A nanobody against a HEPN domain-containing protein

The target, a HEPN domain-containing protein from Campylobacterota, had this sequence: MKTGLTLLCTMRGTKGKFCMNKSEIKNSTDMFLYKAIVDLNSAKYLLEAFNEDKIDIDIEKIYFELQQSAEKLLKSILSKHAIIFPKSHDIEQLVDICRLNGIVLTDDIEMLIELSDYAVEGRYSIIHDDLNESEKYIEIIEKLLKHA

The starting binder, a nanobody of 126 residues, had this one: QVQLVESGGGLVQAGDSLRLSCAASGRTSSSNLMGWFRQALGKEREFVAVINLRRGYAYYTDSVKGRFTISRDNAKNTVYLQMNSLKPEDTAVYYCARPKDGIVINARRLEGYAYWGQGTQVTVSS

Computed backbone of the complex, before any changes:
């Protein structure tokens, strides 16, 4: 039921805001989960503000926050299962390790793998030239959070 | 549909090396994983190694770490298994395998793989 997630900030899943209190952080699993949630919420806030013409920001910044969220979430999952993982920022490697250890991930996890390229700010403009994929990445990360 | 053809098996002495090849054709899978499994007489098919074709990450069962190396040549759609310091317990039919598109629940288990080659026999005499 409670997997380190709280509904203090979330009215409904349709607004998609997950919360975790800092007081609930007891180990590295909790720390990764907390930071993954913060990064996801940051990406969603930036996306909303960008879509409402309230900010002028490079879209790669939004994808960067999503990459950071996905990376930390996968590390939280691996840590929860006591699986040692390398100091990697490569989402594909973290997904491979999850799969080698029988950890069930969402069907569409392969789409998150492309986020690895956004970890290097400034290389991003060739991969996506719009925000069409951002909501798919958010959906996948949220599915994974619900099963974490 | 993807078709997989293994080659390179044979009879060797303990301590020898062999290189197996797995040539793929008709590749349409979205999964980046390709694995090697083996089945000794009277035993269940077991995981040997898997490679991520896009990134080159390789993963091995403990009994072959340091002796076997999986690699790929994406230009030729071929995966290799270099087997060094062969032991009699490595005797088996070796299969390459590819996951079906979609979820792969455990890449070390054969249930996650939908496409298999015919197998190639490796026999290591003492």

We number residues sequentially along each chain. None of these binders was ever made or assayed, so every structure and outcome is computed.

The site centred on a helical stretch of the target and its neighbouring loops. At one end, the acidic D90, E92, D96 and D117 met the binder's N32 in CDR1 and N52, R54, R55, Y57 and Y59 in CDR2. At the other, the target's R99, L100, G102 and D107 met CDR3. We compare each candidate with the parent sequence, the best design up to that point.

1. Taken alone, the N32Y variant may well bind less tightly than the parent sequence. The binder's N32 had hydrogen-bonded to the target's E92, and with tyrosine there the complex could not be modelled reliably. Tyrosine can donate a hydrogen bond too, but its hydroxyl probably reached too far to replace the short amide.

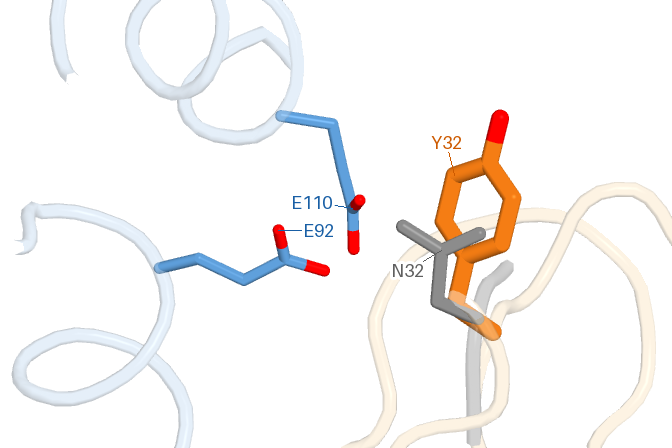
N32Y near the target's E92 and E110, with the old side chain gray, the new one orange and target residues blue. In every panel, a dashed line is a polar contact in that particular model; a bond that most other predictions lack is treated as absent in the text.

2. Carrying R108E, the binder was predicted to be severely impaired in binding. This CDR3 arginine had rested against the target's L100 and hydrogen-bonded to its backbone, whereas the variant found no dependable placement. Glutamate is shorter, and its negative charge was plausibly unwelcome near an acidic surface.

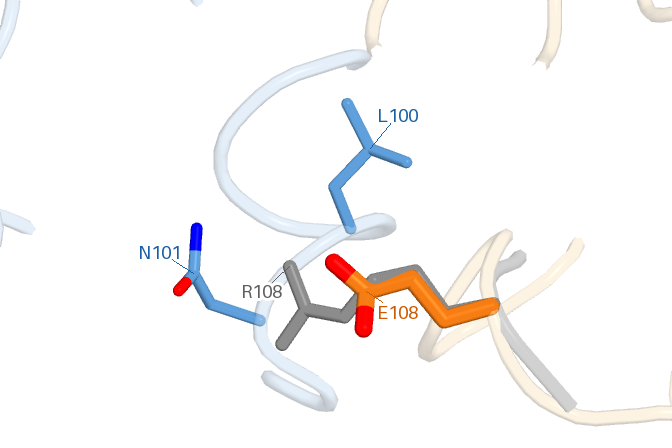
R108E laid onto the parent's pose, beside the target's L100 and N101.

3. For R55S, the model's answer was greatly weakened binding. From CDR2, R55 had formed salt bridges with the target's D90, E92 and D117. Serine offers neither the reach nor the charge to serve that cluster, which likely explains why no convincing complex emerged.

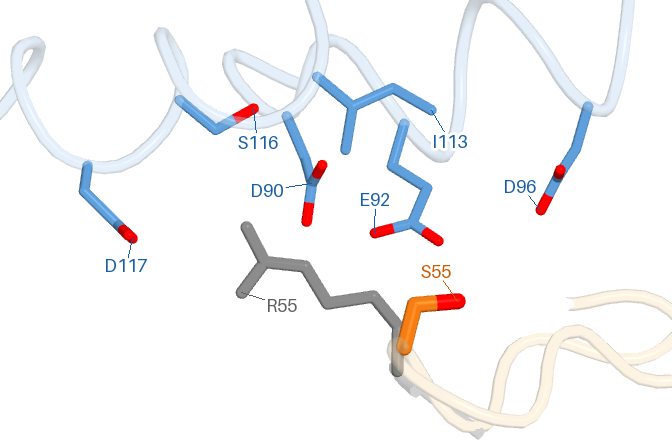
R55S laid onto the parent's pose, with target residues including D90, E92 and D117.

4. The N106T mutant was expected to bind far less avidly than the parent sequence. In CDR3, N106 had lain against the target's G102; with threonine, the binder's position became uncertain. Threonine branches right beside the backbone and may have disturbed the loop's shape.

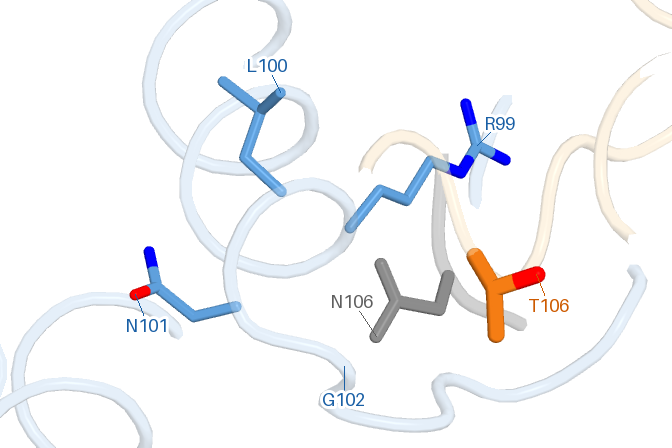
N106T beside the target's R99, L100, N101 and G102.

5. It seemed from the prediction that N106V bound much less strongly than the parent sequence. Again, the fit against the target's G102 gave way to an unreliable model. Valine shares threonine's shape without its hydroxyl, so the two results suggest a problem with branching, or a need for asparagine itself.

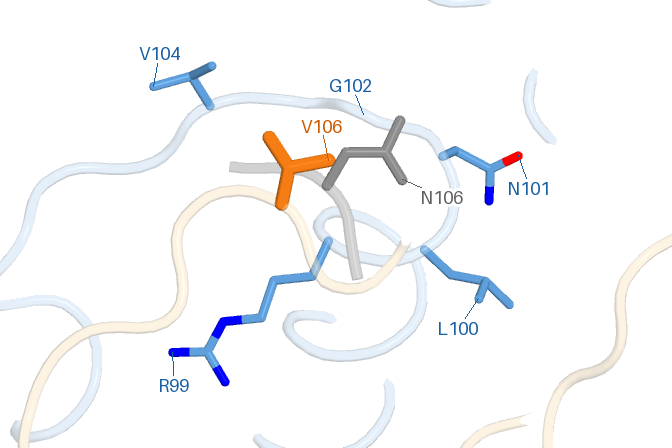
N106V with the target's R99 through G102 and V104.

6. Predicted affinity after V50S stood far below that of the parent sequence. V50, in CDR2, had only grazed the target's L100, yet the serine variant could not be placed with confidence. So light a contact hardly explains the loss. Perhaps valine also supported the binder's own loops, or kept the surroundings of that leucine nonpolar.

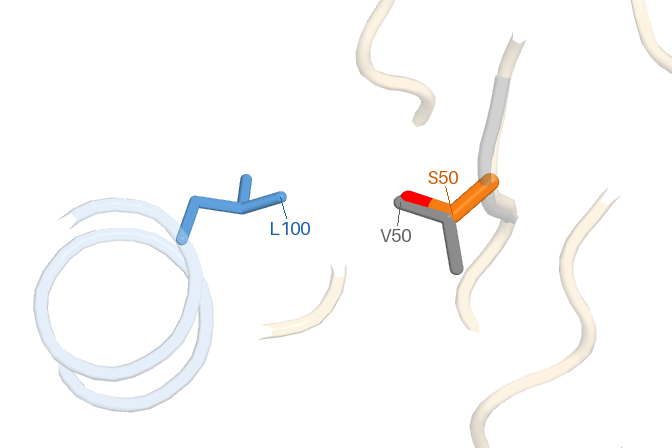
V50S laid onto the parent's pose, near the target's L100.

7. On its own, I105V may well make the binder hold more tightly than the parent sequence. Isoleucine and valine at this CDR3 position both brushed the target's R99, G102, I103 and V104, so the contacts did not explain the gain. Removing one carbon may have let the loop settle more comfortably. We carry I105V forward.

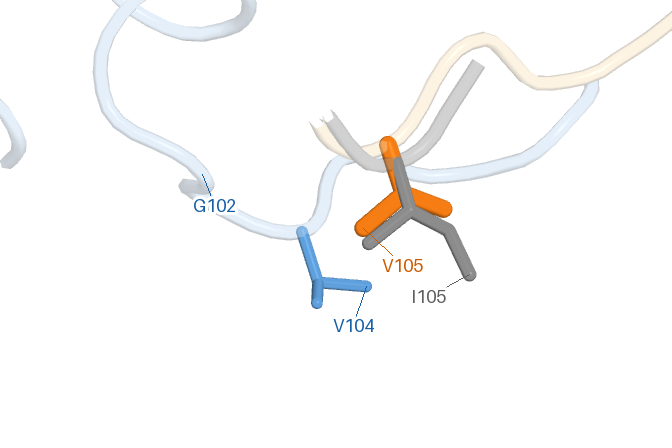
I105V beside the target's G102 and V104.

8. With A58T, the binder was impaired in predicted binding relative to its new parent. Neither residue at this CDR2 position kept steady contact with the target, but over in CDR3 the binder's I103 lost its packing against the target's D107. Any effect was presumably indirect.

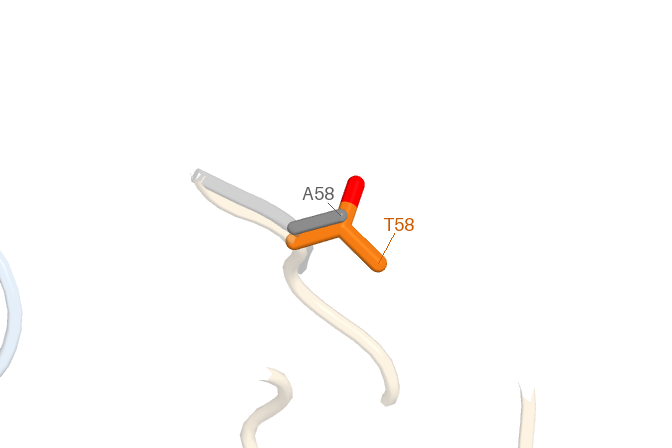
A58T, with no target residue close enough to be drawn.

9. The model's output for L33R was sharply impaired binding. L33, in CDR1, had made glancing contact with the target's D96, and the arginine variant yielded no trustworthy complex. A positive charge near aspartate sounds attractive, but the long side chain may have lacked room, or been repelled by the target's nearby R99.

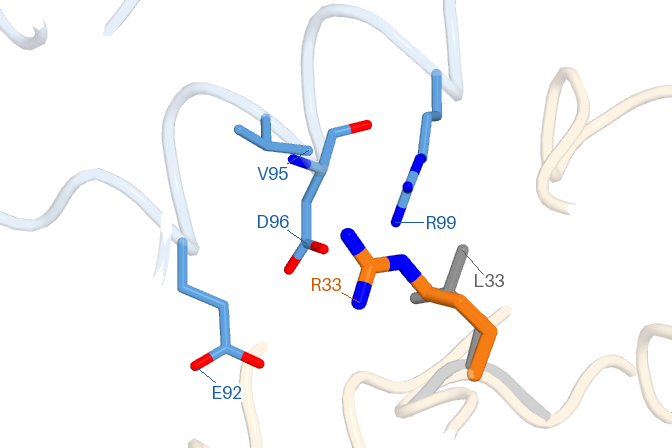
L33R laid onto the parent's pose, with the target's E92, V95, D96 and R99.

10. The P99L mutant was expected to bind far more avidly than the parent sequence. The binder's proline, in CDR3, had made no lasting contact, and leucine only skimmed the target's R99. Elsewhere, though, the binder's L33 now pressed against the target's D96, and framework residue F47 against the target's L100. Replacing a rigid proline may have let the whole binding face sit more snugly. P99L joins I105V in the parent sequence.

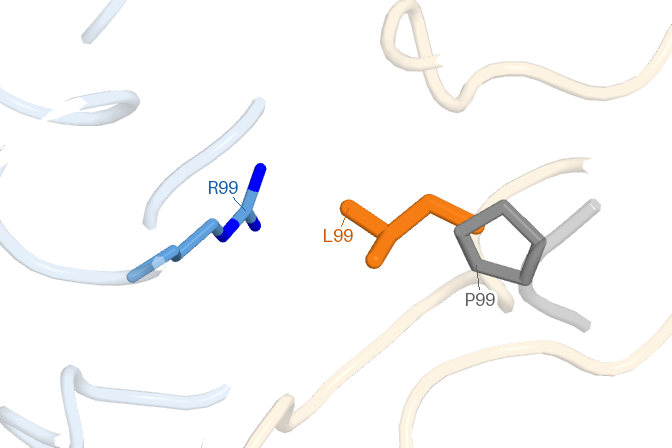
The binder's P99L near the target's R99.

11. The I103P variant appeared, in the model, to bind about as strongly as the parent sequence. Proline made lighter contact with the target's D107 than isoleucine had, and the binder's V104 lost its packing against the target's R99. These CDR3 contacts apparently mattered little, or were offset by a stiffer loop. The parent kept isoleucine.

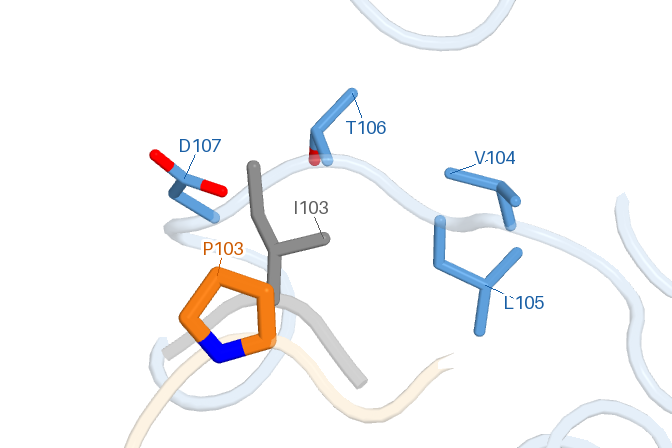
The binder's I103P beside the target's V104, L105, T106 and D107.

12. Computed affinity after N52R fell well below that of the parent sequence. N52 had nestled in CDR2 against the target's E92 and D96, hydrogen-bonding to both, while arginine left the binding arrangement unresolved. Despite its complementary charge, it was probably too large for a spot that suited a compact amide.

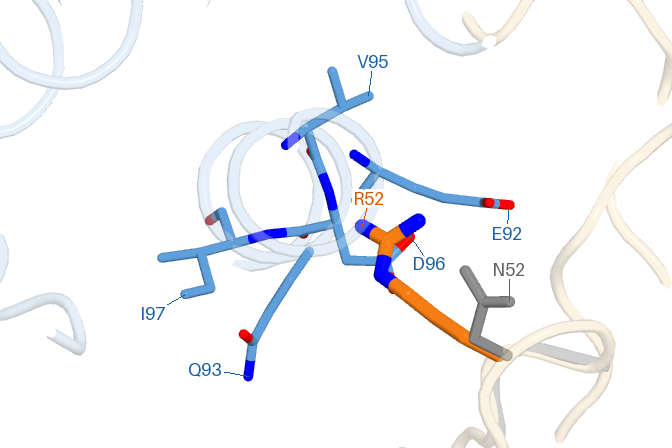
N52R laid onto the parent's pose, with target residues including E92, Q93 and D96.

13. Taken alone, the R108K variant may well bind as tightly as the parent sequence. Lysine still leaned on the target's L100 but lacked arginine's hydrogen bond to that backbone. Set beside R108E, this suggests that a long, positive side chain mattered more than the bond. Arginine stayed in the parent.

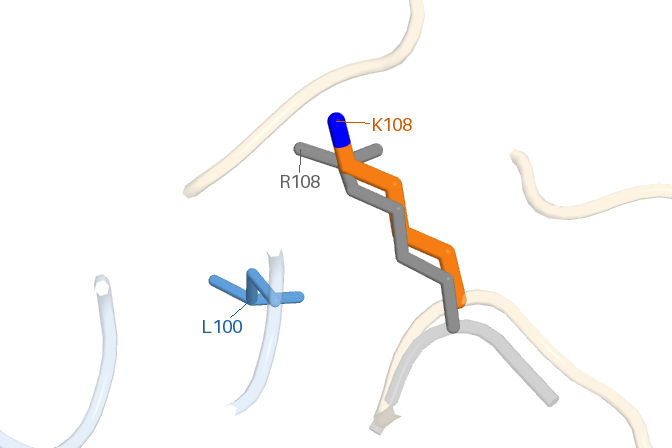
R108K beside the target's L100.

14. Carrying A107M, the binder was heavily impaired in predicted binding. In CDR3, A107 had sat against the target's R99 and L100, with a backbone-to-backbone hydrogen bond to R99. Methionine kept all this and also reached the target's D96, while the binder's V104 gained a backbone hydrogen bond to the target's R99. However, the binder's L33 and R55 lost their packing against the target's D96 and D90, respectively. The extra bulk may have nudged the other loops out of place.

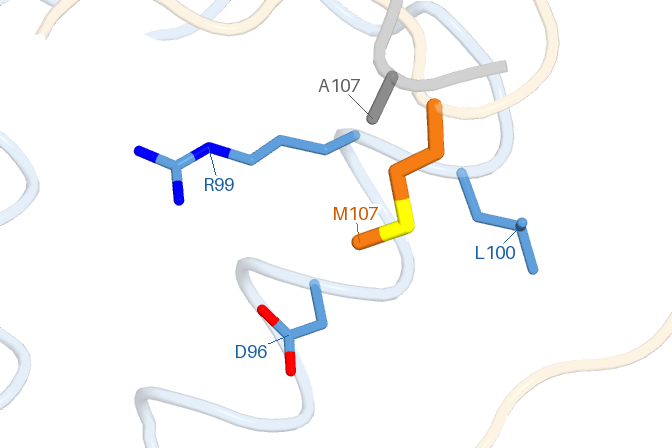
A107M among the target's D96, R99 and L100.

15. For A107I, the model gave greatly weakened binding. Isoleucine preserved alanine's backbone hydrogen bond to the target's R99 and its packing against R99 and L100, so the contacts do not account for the drop. Since methionine also fared poorly, the simplest inference is that this position had little room to spare.

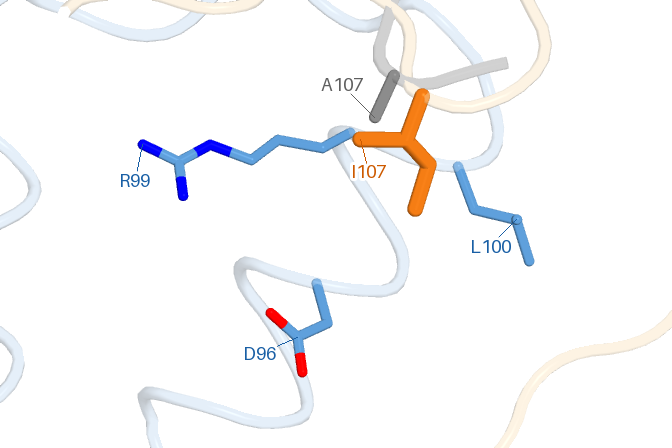
A107I among the target's D96, R99 and L100.

The best design overall was candidate 10, carrying I105V and P99L: QVQLVESGGGLVQAGDSLRLSCAASGRTSSSNLMGWFRQALGKEREFVAVINLRRGYAYYTDSVKGRFTISRDNAKNTVYLQMNSLKPEDTAVYYCARLKDGIVVNARRLEGYAYWGQGTQVTVSS

It was predicted to bind far better than the starting nanobody, with moderate confidence in the modelled interface.

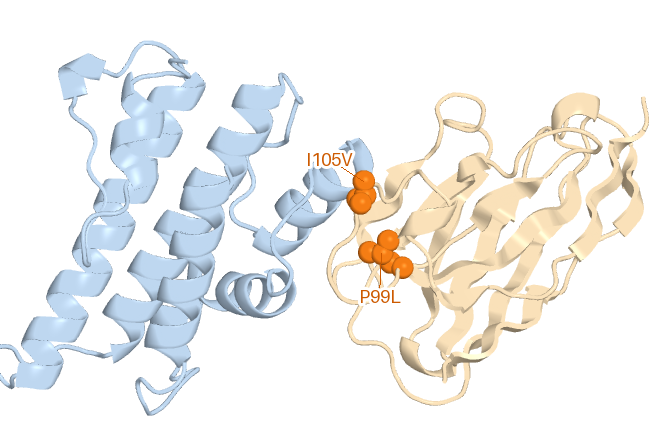
The whole final complex, with the target pale blue, the binder pale orange and the side chains that differ from the start as orange spheres.

So what does this target want from a binder? At its acidic patch, the predictions favor a long, positive R55 reaching D90, E92 and D117, and compact hydrogen-bonding amides at binder positions 32 and 52. The binder's R54, Y57 and Y59 also contacted this patch, though they were never varied.

Around the target's R99, L100 and G102, the predictions favor a nonpolar V50, asparagine at 106, a small alanine at 107, and arginine or lysine at 108. Both gains came from CDR3 residues with little direct contact, leucine at 99 and valine at 105, while position 103 tolerated proline.

The predictions argue against bulk at binder positions 32 and 107, serine at 50 or 55, threonine at 58, threonine or valine at 106, and negative charge at 108. They also disfavor arginine at 33 or 52: even facing acidic residues, a positive charge seemed to help only where it fitted.